A phenylalanine near the target's N-terminus marks this site, its aromatic ring set among leucines and an isoleucine on one helix. The target is a bacterial RusA family crossover junction endodeoxyribonuclease, and the binder is a 93-residue, three-helix minibinder. All structures here are predicted, and every change in binding is a model's judgment of them, not a measurement.

Target sequence: MTSAVWDKRTFLRKILDKDDATVALVFEVPGDPKPYSPAKKGPFGWYDPRSPEKETARWYFRVQYSLPPIRKAVAVGFVFEMPIPKSWSKKKRKAAANGEMPHQTKPDIDNLIKLIADCMKGIVLRDDNQIAKLSPEPVKKYSEKPKTTIWVTEL

Starting binder: SERERIMQEVAKLKEEFLDRLFEKVEGNPNMTQKDADALLQDQKNFADETIQKYSGQPESTLRAIQLALNKQAGLPIPFLDDVVDEAERRRRQ

The two are predicted to dock like this:
């Protein structure tokens, strides 16, 4: 949960005291995390079945990042908060929300990473080949408020 | 210092922007996705305009401004859910 309390004094202290190069940028993309999907053949040639989801994610990156794309190598961390199936019992849903059940179904975490990395290309990063390290370690878990959280740290 | 002065100005601008944003949310109890998209566009415009205002500053200062506009400093650029949660919290007080 994003802190709901704006504290100007704490904000100024943190910004003035921090080494910019060691501080991670944090991005959020609301909604159900979606996996990369390869191009598919349609009646008018090849198309990207995830184009709407990619454009939405790209828009959120553009809202949160106003500088030119980073040129340096980066470490990138991910937390994918996945929807809890509505068909589950109240007890099972509560256990999932409390982190008592690992997420062990589709989509695969590597495909989730790939979609988001594609969306950062040309906006936050020049190219996703700049991702030299996955840190903090990527996590896929259940959540009552699905979203994706991304950390980007210049190396 | 000049960087300190600029960061204080950015903090004030962000505070004023958040106040206007919360007023719009509080004034619209039946907010649609189209309304939410418009608020997100306002956030983008604010962030872009803030960076542009200081475009002549060193890259380190511009990055500090970008960090200030991002969530990681405990001072998020609001998303719809965060803005709604804050409005609800204020109503409970």
């Amino acid at each position: 949960m994003t802190s709901a309390v704006w504290d100007k004094r704490t904000f100024l202290r943190k910004i003035l005291d921090k080494d910019d190069a060691t501080v991670a940028l944090v991005f959020e993309v609301p909604g159900d995390p979606k996996p990369y999907s390869p191009a598919k053949k349609g009646p008018f040639g090849w198309y990207d079945p995830r184009s709407p989801e990619k454009e939405t994610a790209r828009w959120y990156f553009r809202v949160q990042y106003s500088l030119p794309p980073i040129r340096k190598a980066v470490a990138v961390g991910f937390v994918f908060e996945m929807p809890i199936p509505k068909s589950w019992s109240k007890k099972k849903r509560k256990a999932a929300a409390n982190g008592e059940m690992p997420h062990q179904t589709k989509p695969d975490i590597d495909n989730l990473i790939k979609l988001i990395a594609d969306c950062m290309k040309g906006i936050v990063l020049r190219d996703d080949n700049q991702i030299a390290k996955l840190s903090p370690e990527p996590v896929k878990k259940y959540s009552e408020k699905p979203k994706t959280t991304i950390w980007v740290t210049e190396l | 210092s000049e960087r300190e002065r600029i960061m204080q100005e950015v903090a004030k601008l962000k505070e004023e922007f958040l106040d206007r944003l919360f007023e719009k949310v509080e004034g619209n109890p039946n907010m649609t996705q189209k309304d939410a998209d418009a608020l997100l566009q306002d956030q983008k415009n604010f962030a872009d305009e803030t960076i542009q205002k200081y475009s002549g500053q060193p890259e380190s200062t511009l990055r500090a401004i970008q960090l200030a506009l991002n969530k990681q400093a405990g001072l998020p650029i609001p998303f719809l859910d965060d803005v709604v949660d804050e409005a609800e919290r204020r109503r409970r007080q």

That phenylalanine is target F11. Binder helix 1 lies along target F11, L12, I15 and L16, helix 2 follows target W59 through L67, and helix 3 crosses the strand carrying target L25, V26 and E28. Every swap is made in the binder, on the best design so far, called the parent sequence.

## Mutant 1: D48->L

Binder D48, on helix 2, hydrogen-bonds to target S66. As far as predicted binding goes, D48->L is highly detrimental. The model cannot place the mutant reliably. Leucine's side chain cannot hydrogen-bond, so the loss of a polar anchor on this target loop is a likely cause.

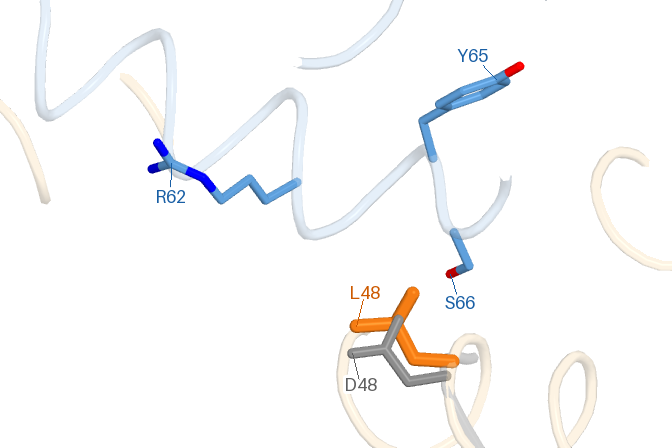
D48->L near target R62, Y65 and S66, with the old side chain gray, the new one orange and target residues blue. The close-ups each come from a single predicted structure, whose polar contacts are dashed; the discussion ignores those that don't recur across predictions.

## Mutant 2: K44->L and I77->V

Binder K44, on helix 2, rests against target R62 and V63, while I77, on helix 3, grazes V63. If I had to sum up the prediction for this pair, it'd be much worse. No dependable binding mode emerges. Both side chains get shorter and may lose their reach, though neither swap is tested alone.

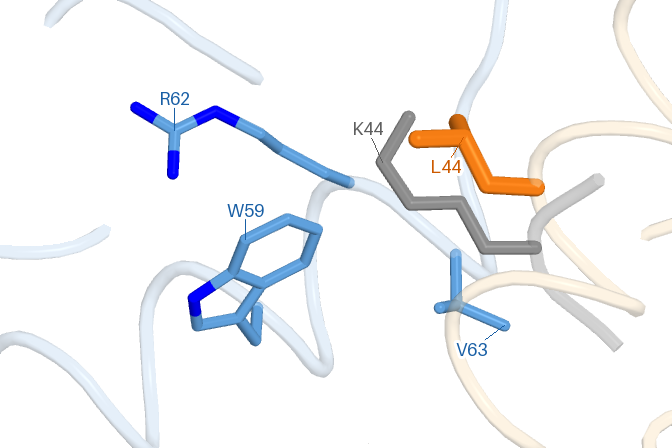
K44->L beside target W59, R62 and V63.

## Mutant 3: L62->A and A64->R

On binder helix 3, L62 brushes target L67, and A64 lightly meets target I15 and D20. The thing to know about this pair is that it greatly weakens the modelled interaction. The binder's placement becomes uncertain. Arginine may crowd a tight spot, or losing the leucine may loosen the binder's fold.

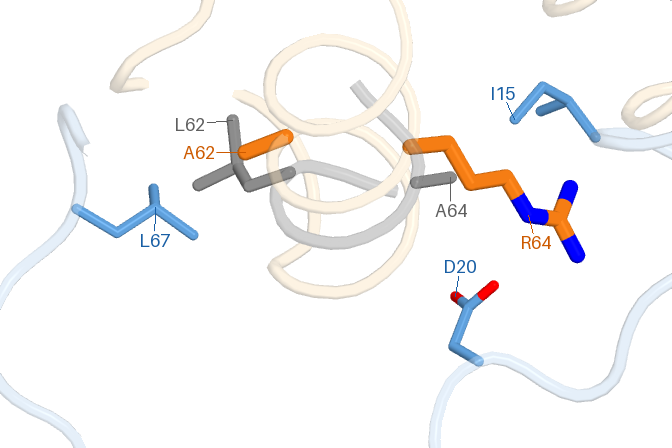
L62->A and A64->R with target I15, D20 and L67.

## Mutant 4: D82->E

Binder D82, on helix 3, sits near another negative charge, target E28. The D82->E swap boosts predicted affinity, and this mutant becomes the parent sequence. E82 remains near target E28 but forms a salt bridge with target K147, probably because the extra methylene brings its carboxylate within reach. Binder Q72 also gains packing against target W6, and binder I77 against target Q64.

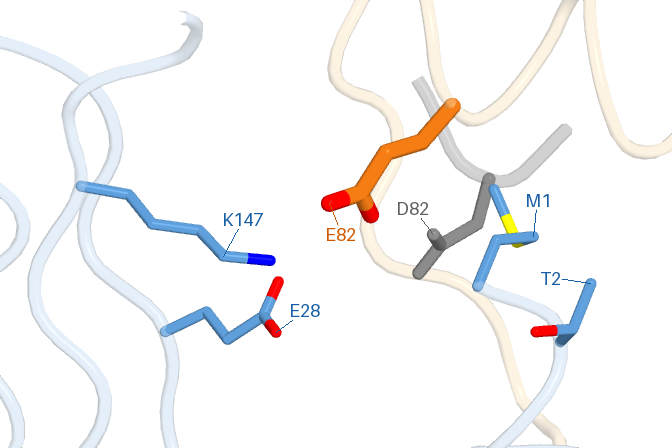
D82->E among target M1, T2, E28 and K147.

## Mutant 5: I77->Y

Binder I77 now lies against target E28 and Q64. For binding the target, I77->Y is predicted to be very harmful. Tyrosine finds no lasting contact and the binder shifts: its R3 loses a salt bridge to target D20, and its R63 loses hydrogen bonds to the backbone of target D20 and V23. The ring may be too bulky for the space isoleucine fills.

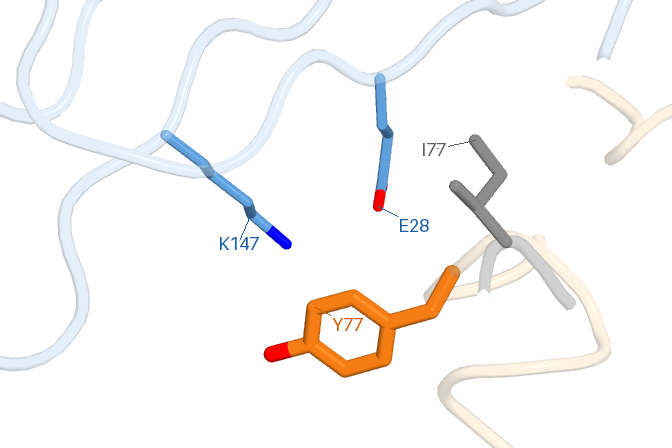
I77->Y with target E28 and K147.

## Mutant 6: Q72->W and E86->M

On binder helix 3, Q72 leans on target W6 and V26, and E86 just reaches target M1. In brief, the forecast for these swaps is far worse. The model settles on no convincing complex. Tryptophan may overfill the glutamine's place, but methionine also removes a charge and could share the blame.

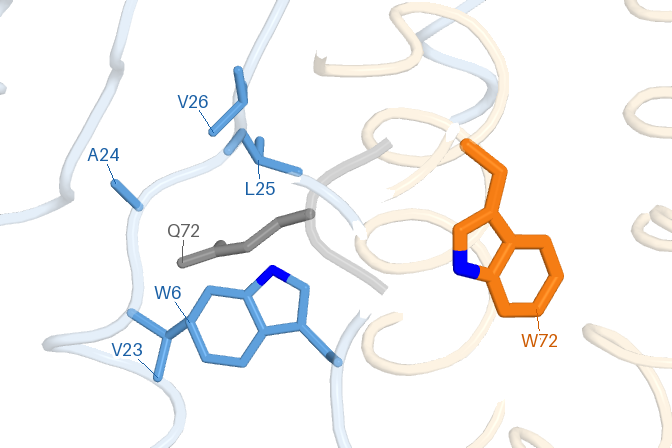
Q72->W beside target W6 and the stretch from V23 to V26.

## Mutant 7: A11->G and K14->I

Neither binder A11 nor K14, both on helix 1, holds a steady target contact in the parent sequence. The main point about this pair is that it weakens the computed interaction. The new I14 meets target F11, but binder L67 loses target F11 and D20, and binder N70 loses its packing on target L25. Flexible glycine may destabilize the helix enough to outweigh the added hydrophobic contact.

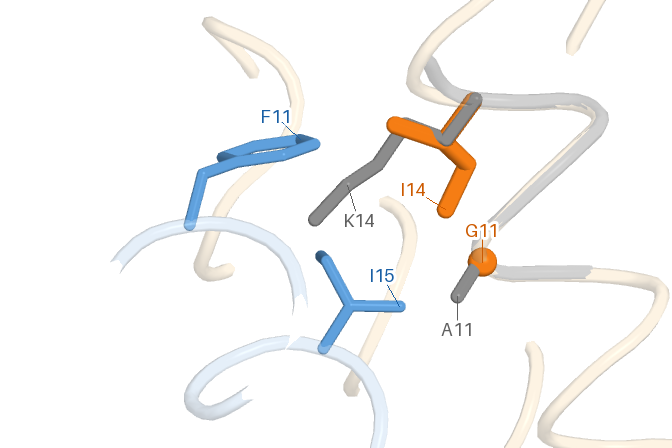
A11->G and K14->I near target F11 and I15.

## Mutant 8: Q41->Y and E82->G

Binder Q41, on helix 2, rests on target W59, while binder E82 pairs with target K147 close to E28. These swaps severely compromise predicted affinity. The binder docks differently, with Y41 only skimming target W59 and G82 making no consistent contact. Losing the salt bridge and putting glycine in a helix are plausible costs, though tyrosine may contribute.

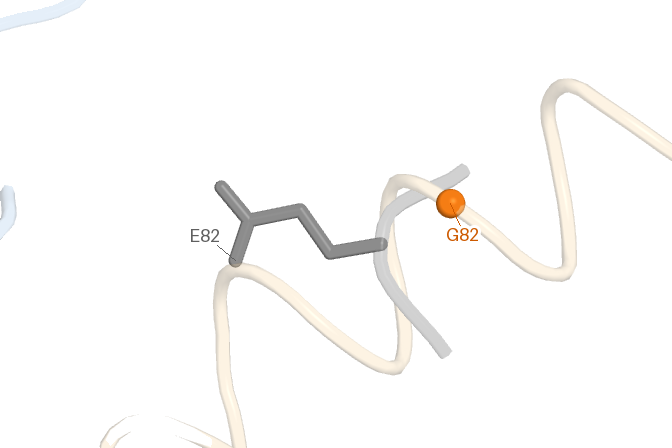
E82->G, with no target residue near enough to draw.

## Mutant 9: E59->D and L67->I

On binder helix 3, E59 forms a salt bridge with target R71, and L67 nestles among target F11, I15, D20, V23 and L25. As far as modelled binding goes, the pair is strongly detrimental. D59 loses the bridge, and I67 keeps only target V23 and L25. The binder shifts, gaining contacts through Q66 and N70 but shedding others on helix 1. Reach and branching seem to matter even when charge and hydrophobicity are conserved.

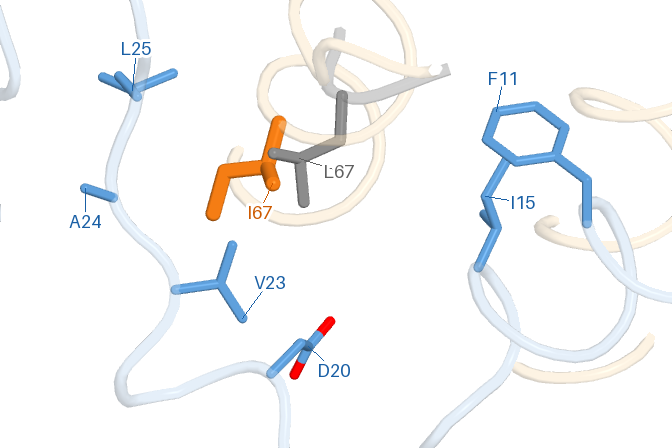
L67->I among target F11, I15, D20, V23 and L25.

## Mutant 10: A11->G

Binder A11, which has no stable target partner, now changes alone. If I had to sum up A11->G, it'd be much worse in the model. Glycine has no partner either, and binder R3 and R63 lose hydrogen bonds to the target backbone, consistent with a less stable helix. The smaller drop in mutant 7 suggests that K14->I partly compensates there.

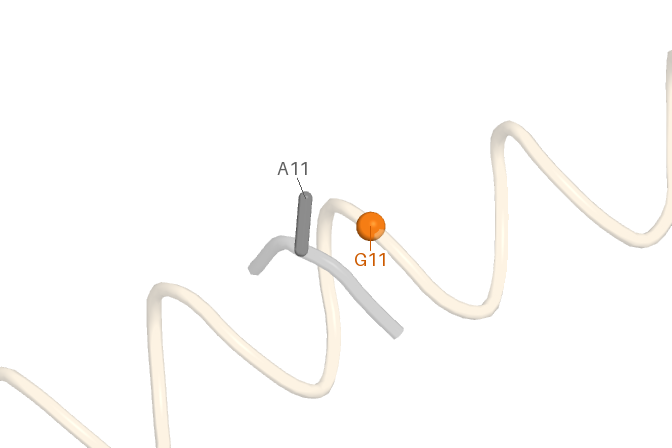
A11->G, with no target residue within drawing range.

## Mutant 11: Q43->N and A73->Y

Binder Q43, on helix 2, grazes target V63, and A73, on helix 3, sits against target F11. What matters about this pair is that it sharply weakens the predicted interaction. No trustworthy arrangement remains. Tyrosine may not fit where a methyl group does, although the shorter amide cannot be ruled out.

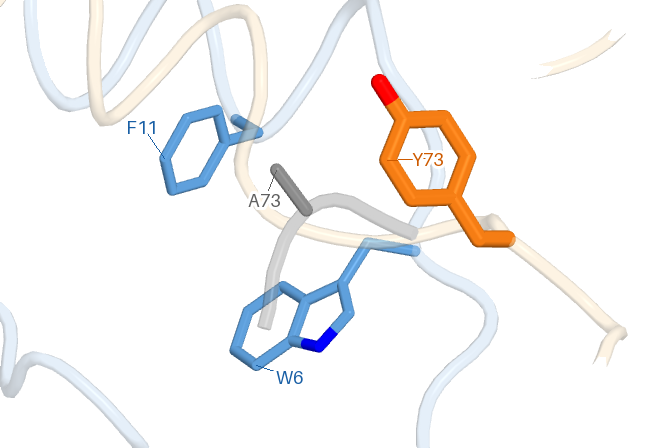
A73->Y beside target W6 and F11.

## Mutant 12: M7->N

Binder M7, on helix 1, lies across target L12, I15 and L16. The M7->N swap badly compromises computed affinity. The model no longer docks the binder with confidence. Short, polar asparagine is presumably a poor cover for these aliphatic side chains.

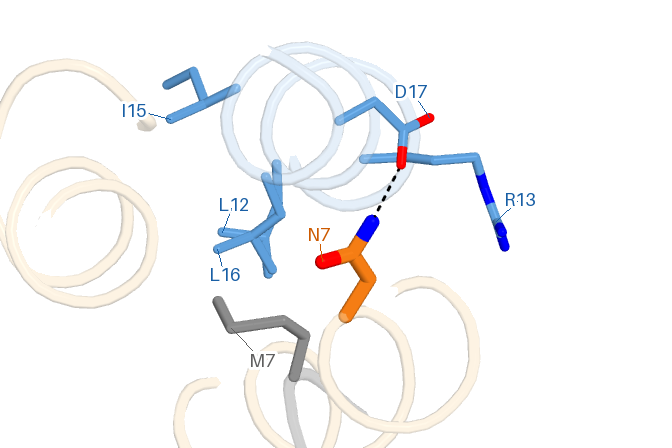
M7->N near target L12, I15 and L16.

## Mutant 13: L62->K and R89->L

On binder helix 3, L62 and R89 make only glancing contact with target L67 and M1, respectively. Where binding is concerned, these swaps are expected to be highly detrimental. The binder adopts another orientation, and neither new residue holds on to the target. Such faint original contacts do not explain so large a loss.

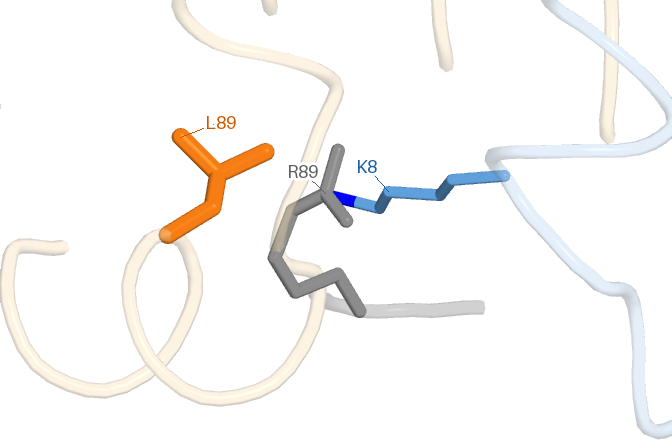
R89->L with target K8.

## Mutant 14: K12->E and P76->L

Binder K12, on helix 1, and P76, on helix 3, both lack a persistent target contact. In a word, the prediction for this pair is better, and both swaps join the parent sequence. L76 presses against target F11, while E12 still has no partner. The binder shifts so that its L18 meets target F11 and L12 and its D19 forms a salt bridge with target K8, as its R3 and E4 give up contacts. Leucine plausibly adds hydrophobic cover and relieves a proline's distortion of the helix, but its effect is not separated from that of K12->E.

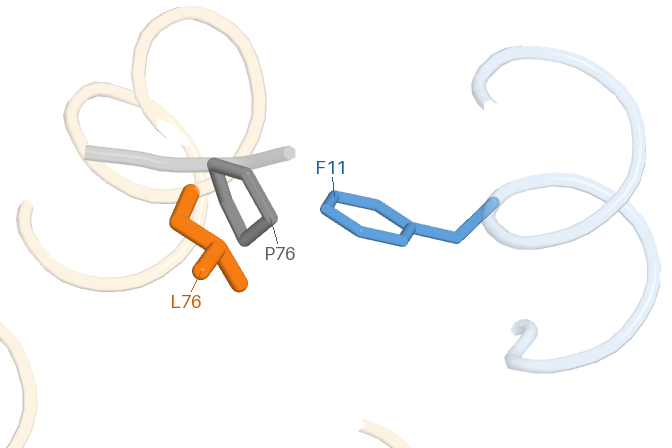
P76->L beside target F11.

## Mutant 15: Q43->Y and A73->L

Binder Q43 brushes target V63, and binder A73 now tucks against target V63 and Q64. The thing to know about these swaps is that they greatly weaken the modelled interaction. No reliable complex is found. Added bulk may prise the surfaces apart, as in mutant 11, but both mutants change positions 43 and 73 together.

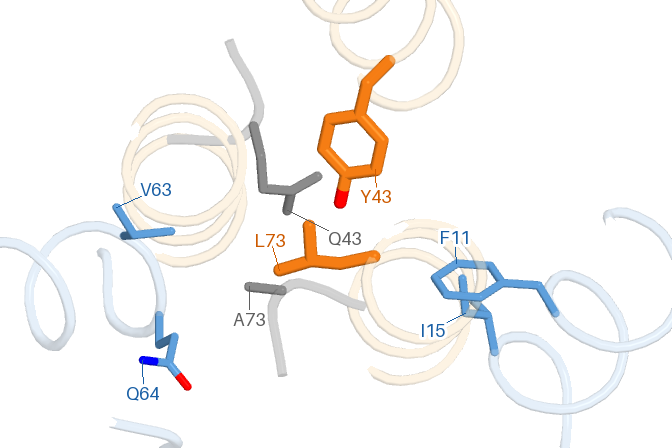
Q43->Y and A73->L with target F11, I15, V63 and Q64.

## Mutant 16: A11->R

Binder A11 still has no steady target contact. The A11->R swap leaves predicted affinity about the same and is not kept. Arginine skims target L16 and binder E15 gains contact there, while binder L18 loses target F11. These changes may cancel, and arginine, unlike glycine, suits a helix.

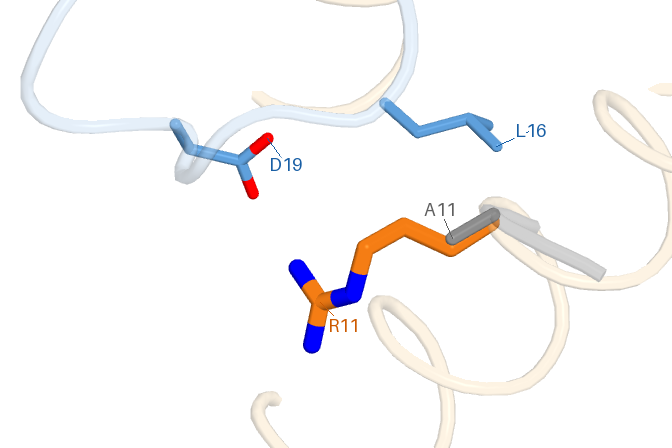
A11->R near target L16 and D19.

## What the target wants

The best design is mutant 14, carrying K12->E, P76->L and D82->E. It is predicted to bind far better than the start, with a confidently modelled interface.

Final binder: SERERIMQEVAELKEEFLDRLFEKVEGNPNMTQKDADALLQDQKNFADETIQKYSGQPESTLRAIQLALNKQAGLLIPFLDEVVDEAERRRRQ

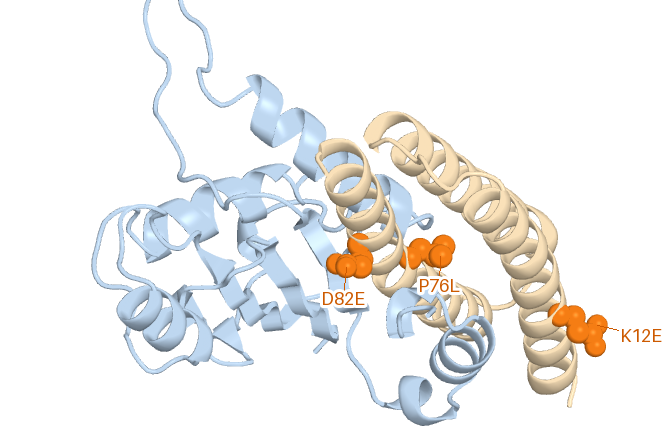
The final complex, with the target pale blue, the binder pale orange and side chains that differ from the start as orange spheres.

The predictions favor hydrophobic cover for target F11, supplied by binder L18, F22, L75, L76 and F79. They also favor acids that reach the lysines of a target loop: glutamate outperforms aspartate at binder position 82, and D81, E82 and D85 all end up paired with target K145. Polar side chains anchor the middle, with binder D48 bonding to target S66, and binder Q66 and N70 to the target backbone.

Single swaps favor keeping aspartate over leucine at binder position 48, isoleucine over tyrosine at 77 and, at least in the earlier binding mode, methionine over asparagine at 7. Paired swaps suggest, less firmly, keeping a long K44, a leucine at 67 and a small A73. The model disfavors glycine at binder position 11, even without a target contact to lose, and every tested mutant that adds bulk at 72 or 73.